# Shaping a minibinder for a helix-turn-helix protein

The target is a helix-turn-helix family protein from Mycolicibacterium, possibly a single domain of it. Its binding site spans helices and neighbouring loops, mixing hydrophobic side chains with polar and charged ones.

Target sequence: MGDNTNGTIAEPLRYSSTVTDVAIGAAIRRRRTGARMQLDKLADKAGVNLKVMSRIELGQRPCRVPEMVSIARALRLSPQTLIKEATEIQAAGAAASQAS

Starting 72-residue minibinder: SEKEELLSVIKQNIEILKELAKEAKGEQKKRIKKLIKKYEKVVKNKKLTAKDLEKALKQQNPEIIQELALMQ

Here is the predicted structure of the unmutated complex.
């Protein structure tokens, strides 16, 4: 049982909801594993240090926008698609937390 | 240096915004152009400290992500 207020933004989503680092990392991991790509291969293709890539996927380090663009390209995605999937993952996680 | 690294990231983000502006339409294009001008002023201001630049980058990231989320 986690803290129900943790990660909850008090401000309503008036076109300003910020996608979390965890959601972005989860979207990256989902697409990478779906493509059966090893983490070191993604890191190499994106030009991102392997340890940094690992932390980004786990949401332990923010993915900077230039890194996100390079990662998306390495996964053969537009940055827009990657962010859309991160948003969907985040919304699904919020709904599941409320249902429990 | 920390200041130079932060400036480099902010500049890369400006270039990303410029590319997005080419594809954006209407009100989104106007918002993106305004963001470009905002951060060009940040880069031009030589009096800003590394701490000021870090704060600017923290604002810049979600602004770009929001525009990416709105692109269709």
């Amino acid at each position: 049982m986690g803290d129900n207020t943790n990660g909850t933004i008090a401000e309503p989503l008036r076109y300003s909801s910020t996608v979390t680092d965890v959601a972005i990392g989860a979207a990256i991991r989902r697409r990478r594993t779906g493509a059966r790509m090893q983490l070191d291969k993604l890191a190499d293709k994106a030009g991102v240090n392997l340890k940094v890539m690992s932390r980004i996927e786990l949401g332990q380090r923010p993915c900077r926008v230039p890194e996100m663009v390079s990662i998306a390209r390495a996964l053969r995605l537009s940055p827009q698609t990657l962010i859309k999937e991160a948003t969907e993952i985040q919304a699904a996680g919020a709904a599941a937390s409320q249902a429990s | 240096s920390e200041k130079e690294e932060l400036l480099s990231v902010i500049k890369q983000n400006i270039e990303i915004l410029k590319e997005l502006a080419k594809e954006a339409k209407g009100e989104q294009k106007k918002r993106i152009k305004k963001l470009i001008k905002k951060y060009e002023k940040v880069v031009k201001n030589k009096k800003l400290t590394a701490k000021d630049l870090e704060k600017a980058l923290k604002q810049q990231n979600p602004e770009i992500i929001q525009e990416l989320a709105l692109m269709q």

On binder helix 1, Glu5 forms a salt bridge with target Arg64, while Val9, Gln12, Asn13 and Ile16 gather around target Pro66. On binder helix 3, Ile64 meets target Val65, Ile65 and Leu68 meet target Ile83, and Gln66 hydrogen-bonds to the backbone of target Tyr15.

All structures and binding effects here are computed estimates that only experiments could confirm. Each trial makes replacements in the working design, the best binder so far, and is compared with it.

## The patch around target Pro79 and Ile83

Trial 1. What does Q12E+L68M do?

Result: Predicted affinity falls. Binder Glu12 rests against target Pro66 as glutamine did. The binder's new methionine keeps target Pro79 and reaches target Met68, but gives up leucine's contacts with Gln80 and Ile83. That trade may be unfavourable, though neither replacement is tested alone.

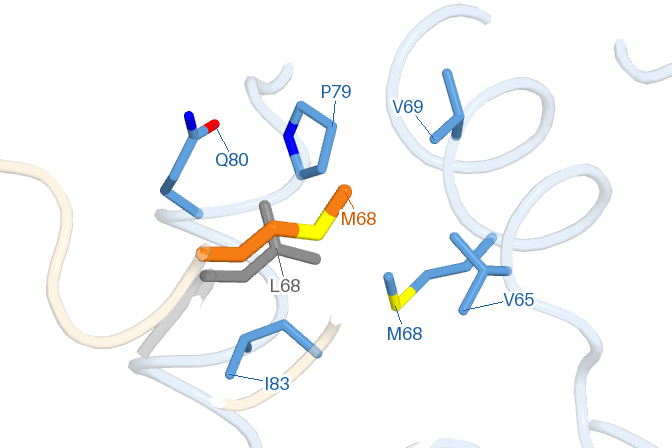
L68M with target Met68, Pro79, Gln80 and Ile83; the old side chain is gray, the new one orange and the target's residues blue. Each close-up shows one of several predicted models, with close polar atoms joined by dashes; the text follows the consensus of the predictions, so the two can differ.

Trial 2. How does I64W+Q66H+L68Q fare?

Result: It underperforms badly in silico. No reliable bound arrangement emerges, so the new contacts are unknown. The original residues held target Val65, the Tyr15 backbone and the Ile83 patch; added bulk at binder position 64 or lost hydrophobicity at 68 could disturb that fit.

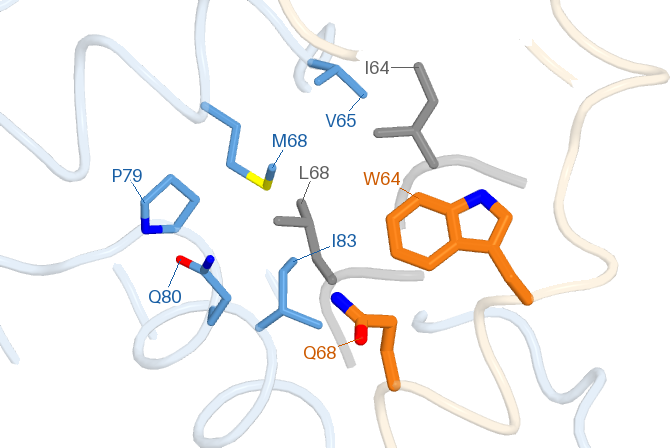
I64W+L68Q overlaid on the earlier pose, with target Val65, Pro79 and Ile83.

Trial 3. What follows from E5W+L68T?

Result: The variant is predicted to bind far more weakly, and its placement is uncertain. Tryptophan cannot reproduce binder Glu5's salt bridge to target Arg64, and threonine offers the Ile83 patch less surface than leucine. Their effects cannot be separated here.

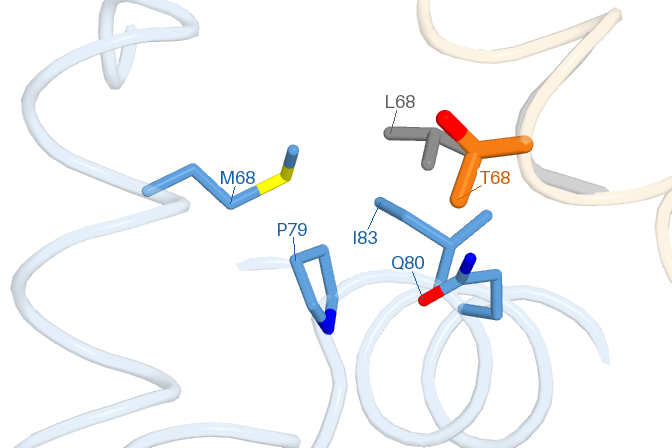
L68T overlaid on the earlier pose, with target Pro79, Gln80 and Ile83.

## Target Cys63 to Pro66 and the surrounding rim

Trial 4. What happens with N61L+Q66T+M71R?

Result: Predicted affinity drops sharply, leaving no trustworthy pose to explain why. Beforehand, binder Asn61 only grazed target Cys63 to Val65, binder Met71 brushed target Gln80, and binder Gln66 bonded to the target's Tyr15 backbone. The starting sequence remains the working design.

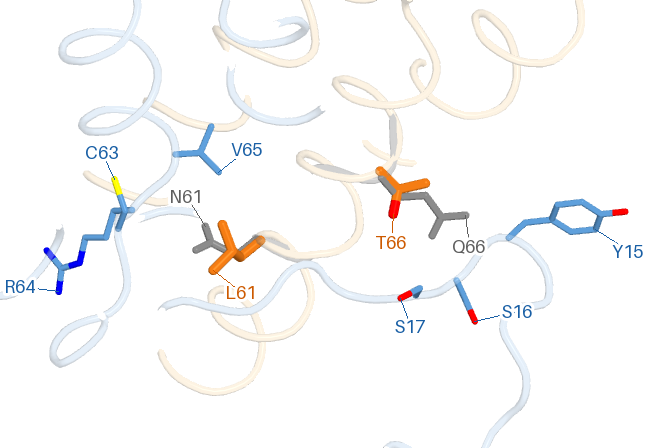
N61L+Q66T overlaid on the earlier pose, with target Tyr15, Cys63, Arg64 and Val65.

Trial 5. What does N61R do?

Result: It greatly outperforms the working design in silico and is carried forward. Where asparagine hardly reached the target, binder Arg61 forms a salt bridge with target Asp21, hydrogen-bonds to the Cys63 backbone and lies against Val65. A long side chain with a positive tip appears to suit this mix of nonpolar surface and oxygen atoms. Binder Glu23 also gains a hydrogen bond to target Gln80, and binder Ile65 reaches target Met68.

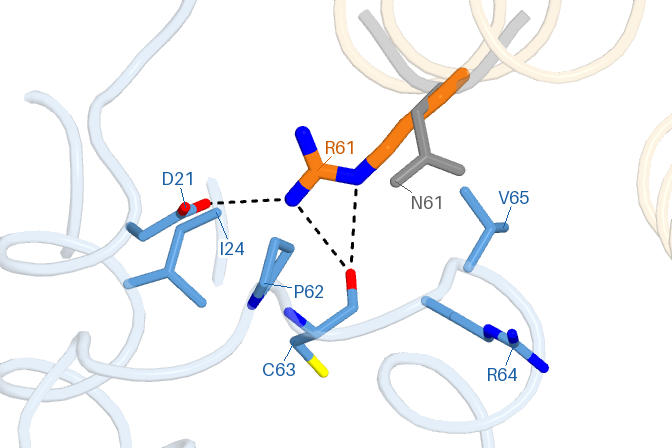
N61R with target Asp21, Cys63 and Val65.

Trial 6. How does L68Y+A69R+M71E compare?

Result: It is predicted to bind more weakly. Tyrosine trades target Ile83 for Met68. Arginine, unlike the short alanine, bonds to the target's Ser17 backbone and leans on Val19 and Ile83. Glutamate hydrogen-bonds to target Gln80, but methionine's backbone bond to Lys84 disappears. Binder Ile16, Glu23 and Ile65 also lose contacts, so the losses may outweigh the gains.

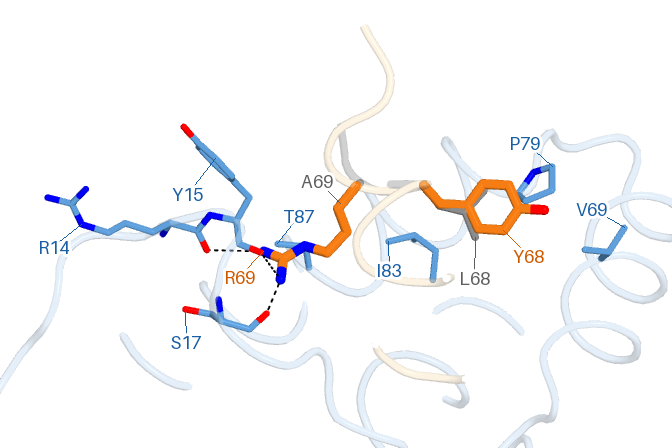
L68Y+A69R with target Ser17, Pro79, Ile83 and Thr87.

Trial 7. What is the effect of N13V?

Result: Predicted affinity falls steeply. In the working design, binder Asn13 only skims target Val65 and Pro66, whereas valine sits against both. The added contact does not explain the loss; perhaps a branched, nonpolar side chain fits awkwardly here.

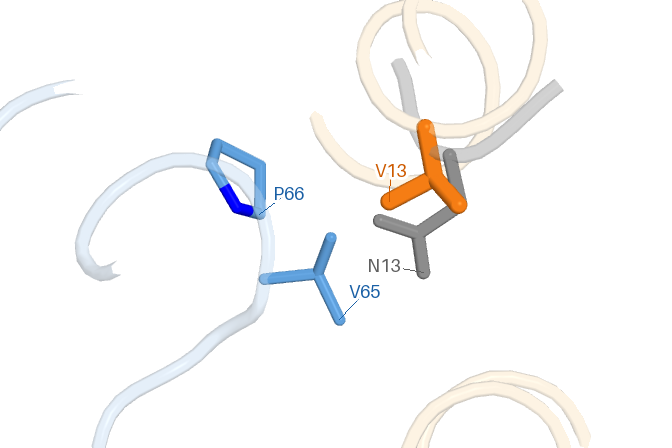
N13V with target Val65 and Pro66.

Trial 8. Where does R61K leave the design?

Result: Predicted affinity is about unchanged, and Arg61 stays. Lysine reproduces arginine's contacts with target Asp21, Cys63 and Val65, suggesting that reach and positive charge matter more than the particular charged group.

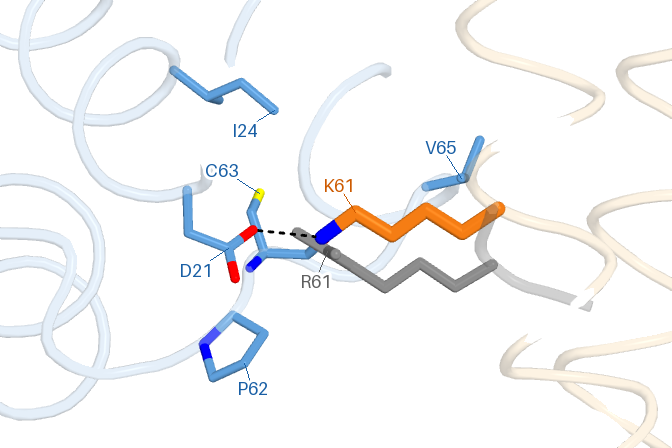
R61K with target Asp21, Cys63 and Val65.

Trial 9. What comes of R61G+P62N+A69I?

Result: This combination underperforms in silico. Glycine loses arginine's bonds to target Asp21 and Cys63, while binder position 62 makes no lasting contact either way. Isoleucine engages target Ile83 and Thr87 as alanine did not, but binder Ile65 loses target Met68 and binder Leu68 loses Ile83. Removing arginine could mask a benefit at position 69.

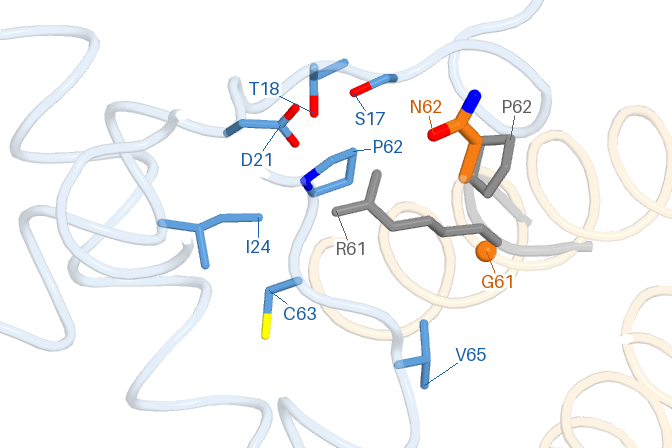
R61G+P62N with target Asp21, Cys63 and Val65.

Trial 10. How does R61S+I64W perform?

Result: Much weaker binding is predicted, with no dependable pose. Serine lacks arginine's reach and charge toward target Asp21, and tryptophan may crowd target Val65 where isoleucine fitted. Either could be responsible.

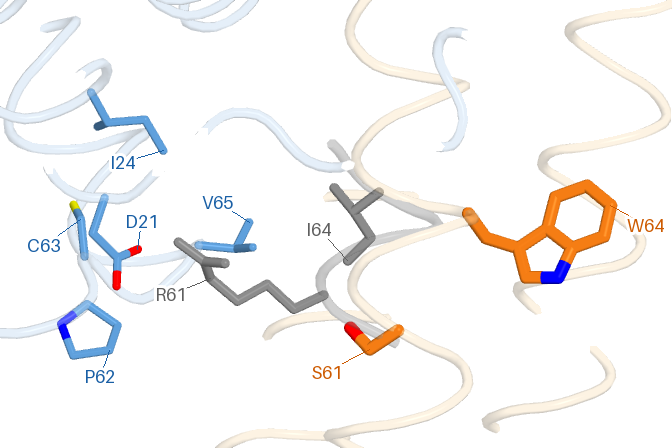
R61S+I64W overlaid on the earlier pose, with target Asp21, Cys63 and Val65.

Trial 11. What about V42I+R61N+Q66R?

Result: It underperforms by a wide margin in silico. Binder Asn61 touches target Arg64 and bonds to the Val65 backbone, but arginine's links to Asp21 and Cys63 are gone. Binder position 42, on helix 2, still has no stable contact, and Arg66 merely grazes target Leu13. Losing Arg61 is the likeliest cause.

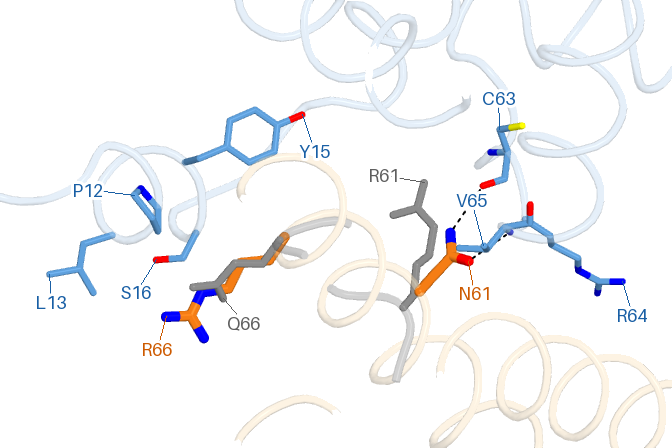
R61N+Q66R with target Leu13, Tyr15, Arg64 and Val65.

Trial 12. What does N13M+M71E change?

Result: Predicted affinity falls a long way. Binder Met13 presses on target Val65 and Pro66, which asparagine only skimmed, and binder Ile16 loses Pro66. Binder Glu71 gives up methionine's hold on target Gln80 and Lys84. Both replacements may contribute, although N13V also suggests that hydrophobic contact at position 13 is unhelpful.

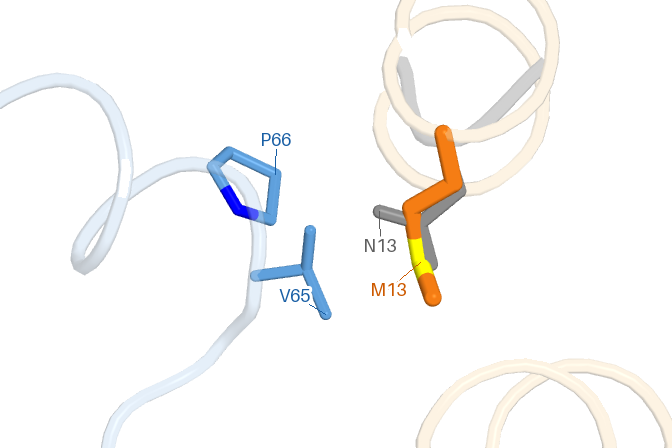
N13M with target Val65 and Pro66.

## Binder helix 3 along target Gln80 to Thr87

Trial 13. How does P62K+A69L fare?

Result: It is predicted to bind more tightly, and both replacements join the working design. Binder Leu69 covers target Ile83 and Thr87, where alanine only brushed Ile83 and Lys84, although binder Leu68 lets go of Ile83. Binder position 62 still has no stable contact. Better hydrophobic coverage is a plausible cause, but removing proline may also steady the helix.

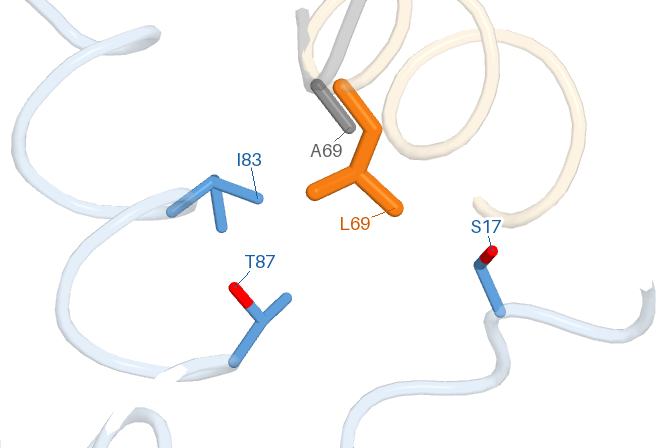
A69L with target Ser17, Ile83 and Thr87.

Trial 14. What happens with L57E+K58E+L68T?

Result: Predicted affinity rises, and all three are kept. Binder Leu68 lay against target Pro79 and Gln80; Thr68 touches Gln80 and Ile83 and makes a backbone hydrogen bond to Gln80, as binder Met71 now does too. Binder Glu57 comes just within reach of target Arg64, perhaps adding charge attraction, while binder position 58 remains out of steady contact.

Binder Arg61 gains target Pro62 but loses its bonds to Asp21 and Cys63, so those appear dispensable in this setting. L68T also featured in trial 3, a reminder that a combination's outcome cannot be assigned to each member.

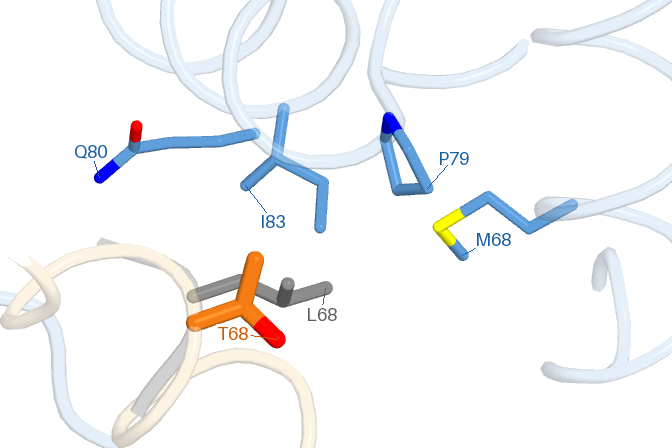
L68T with target Met68, Pro79, Gln80 and Ile83.

Trial 15. What is the effect of I65L+T68S?

Result: The pair is predicted to bind far more weakly. Leucine keeps isoleucine's contacts with target Met68 and Ile83, but serine scarcely reaches Gln80 and Ile83, and both backbone bonds to Gln80 vanish. Threonine's methyl group may help seat this end of the helix, though the altered shape at binder position 65 could also matter.

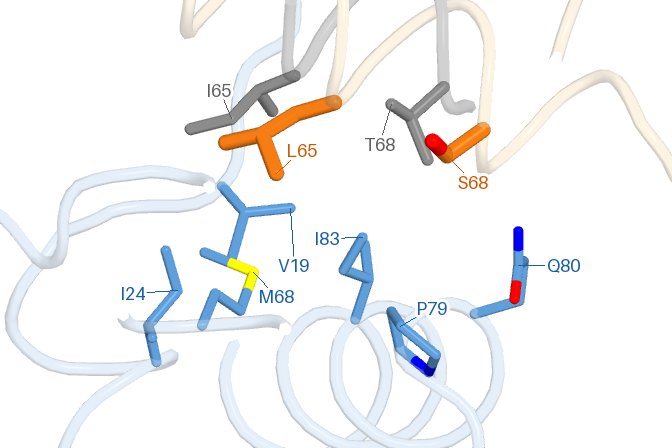
I65L+T68S with target Met68, Gln80 and Ile83.

## Target Pro66 and the Tyr15 loop

Trial 16. How does Q12E+Q66R compare?

Result: It performs about equally in silico and is not adopted. Binder position 12 stays against target Pro66, while binder Arg66 loses glutamine's faint contact with target Leu13, Tyr15 and Ser17. Both positions seem tolerant, which points tentatively to L68M as the liability in trial 1.

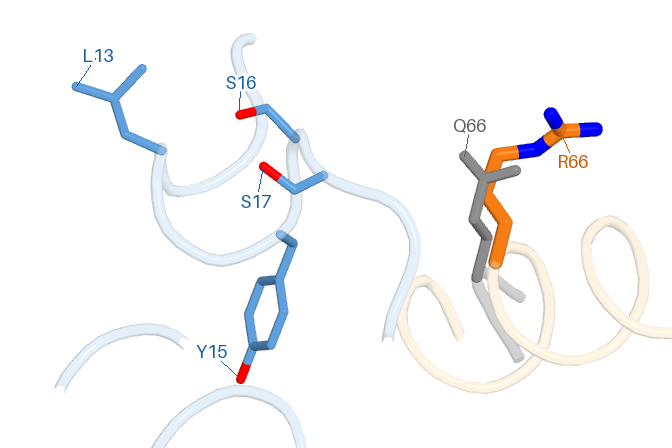
Q66R with target Leu13, Tyr15 and Ser17.

Trial 17. What follows from Q12M+I16T+M71A?

Result: Predicted affinity falls. Methionine preserves the contact with target Pro66, but the smaller, more polar threonine nearly loses target Val65, and alanine lacks the backbone bond to Gln80. Either loss could account for the decline, despite binder Asn13 gaining contact with target Val65.

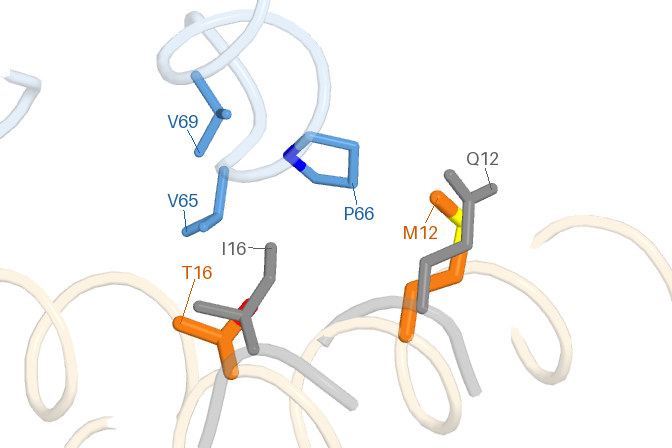
I16T+Q12M with target Val65, Pro66 and Val69.

## The interface as a whole

The best design comes from trial 14 and carries L57E+K58E+N61R+P62K+L68T+A69L. It is predicted to bind far more tightly than the start, with a confidently modelled interface.

Final sequence: SEKEELLSVIKQNIEILKELAKEAKGEQKKRIKKLIKKYEKVVKNKKLTAKDLEKAEEQQRKEIIQETLLMQ

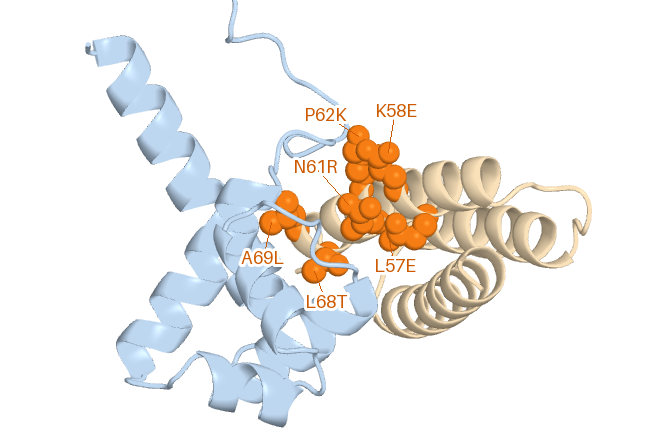
The final complex, with the target pale blue, the binder pale orange and side chains that differ from the start as orange spheres.

The predictions favor a long, positive side chain at binder position 61, beside target Val65. N61R is the only gain isolated to one replacement, and lysine does about as well where tested, although the salt bridge to target Asp21 is absent from the final model.

Along binder helix 3, they favor hydrophobic Ile64 against target Val65, with Ile65 and Leu69 around target Ile83. Binder Thr68 and the following loop's Met71 supply backbone bonds to target Gln80. On binder helix 1, the favored design keeps acidic Glu5 opposite target Arg64, and nonpolar Val9 and Ile16 over target Arg64 to Pro66. These preferences rest on modelled contacts and combined replacements, so they are less certain.

The predictions argue against valine, and probably methionine, at binder position 13, and against short or uncharged residues at 61. More tentatively, they disfavor tryptophan at 5 or 64, serine at 68 and replacing Met71. On this target, extra contact alone does not ensure tighter predicted binding.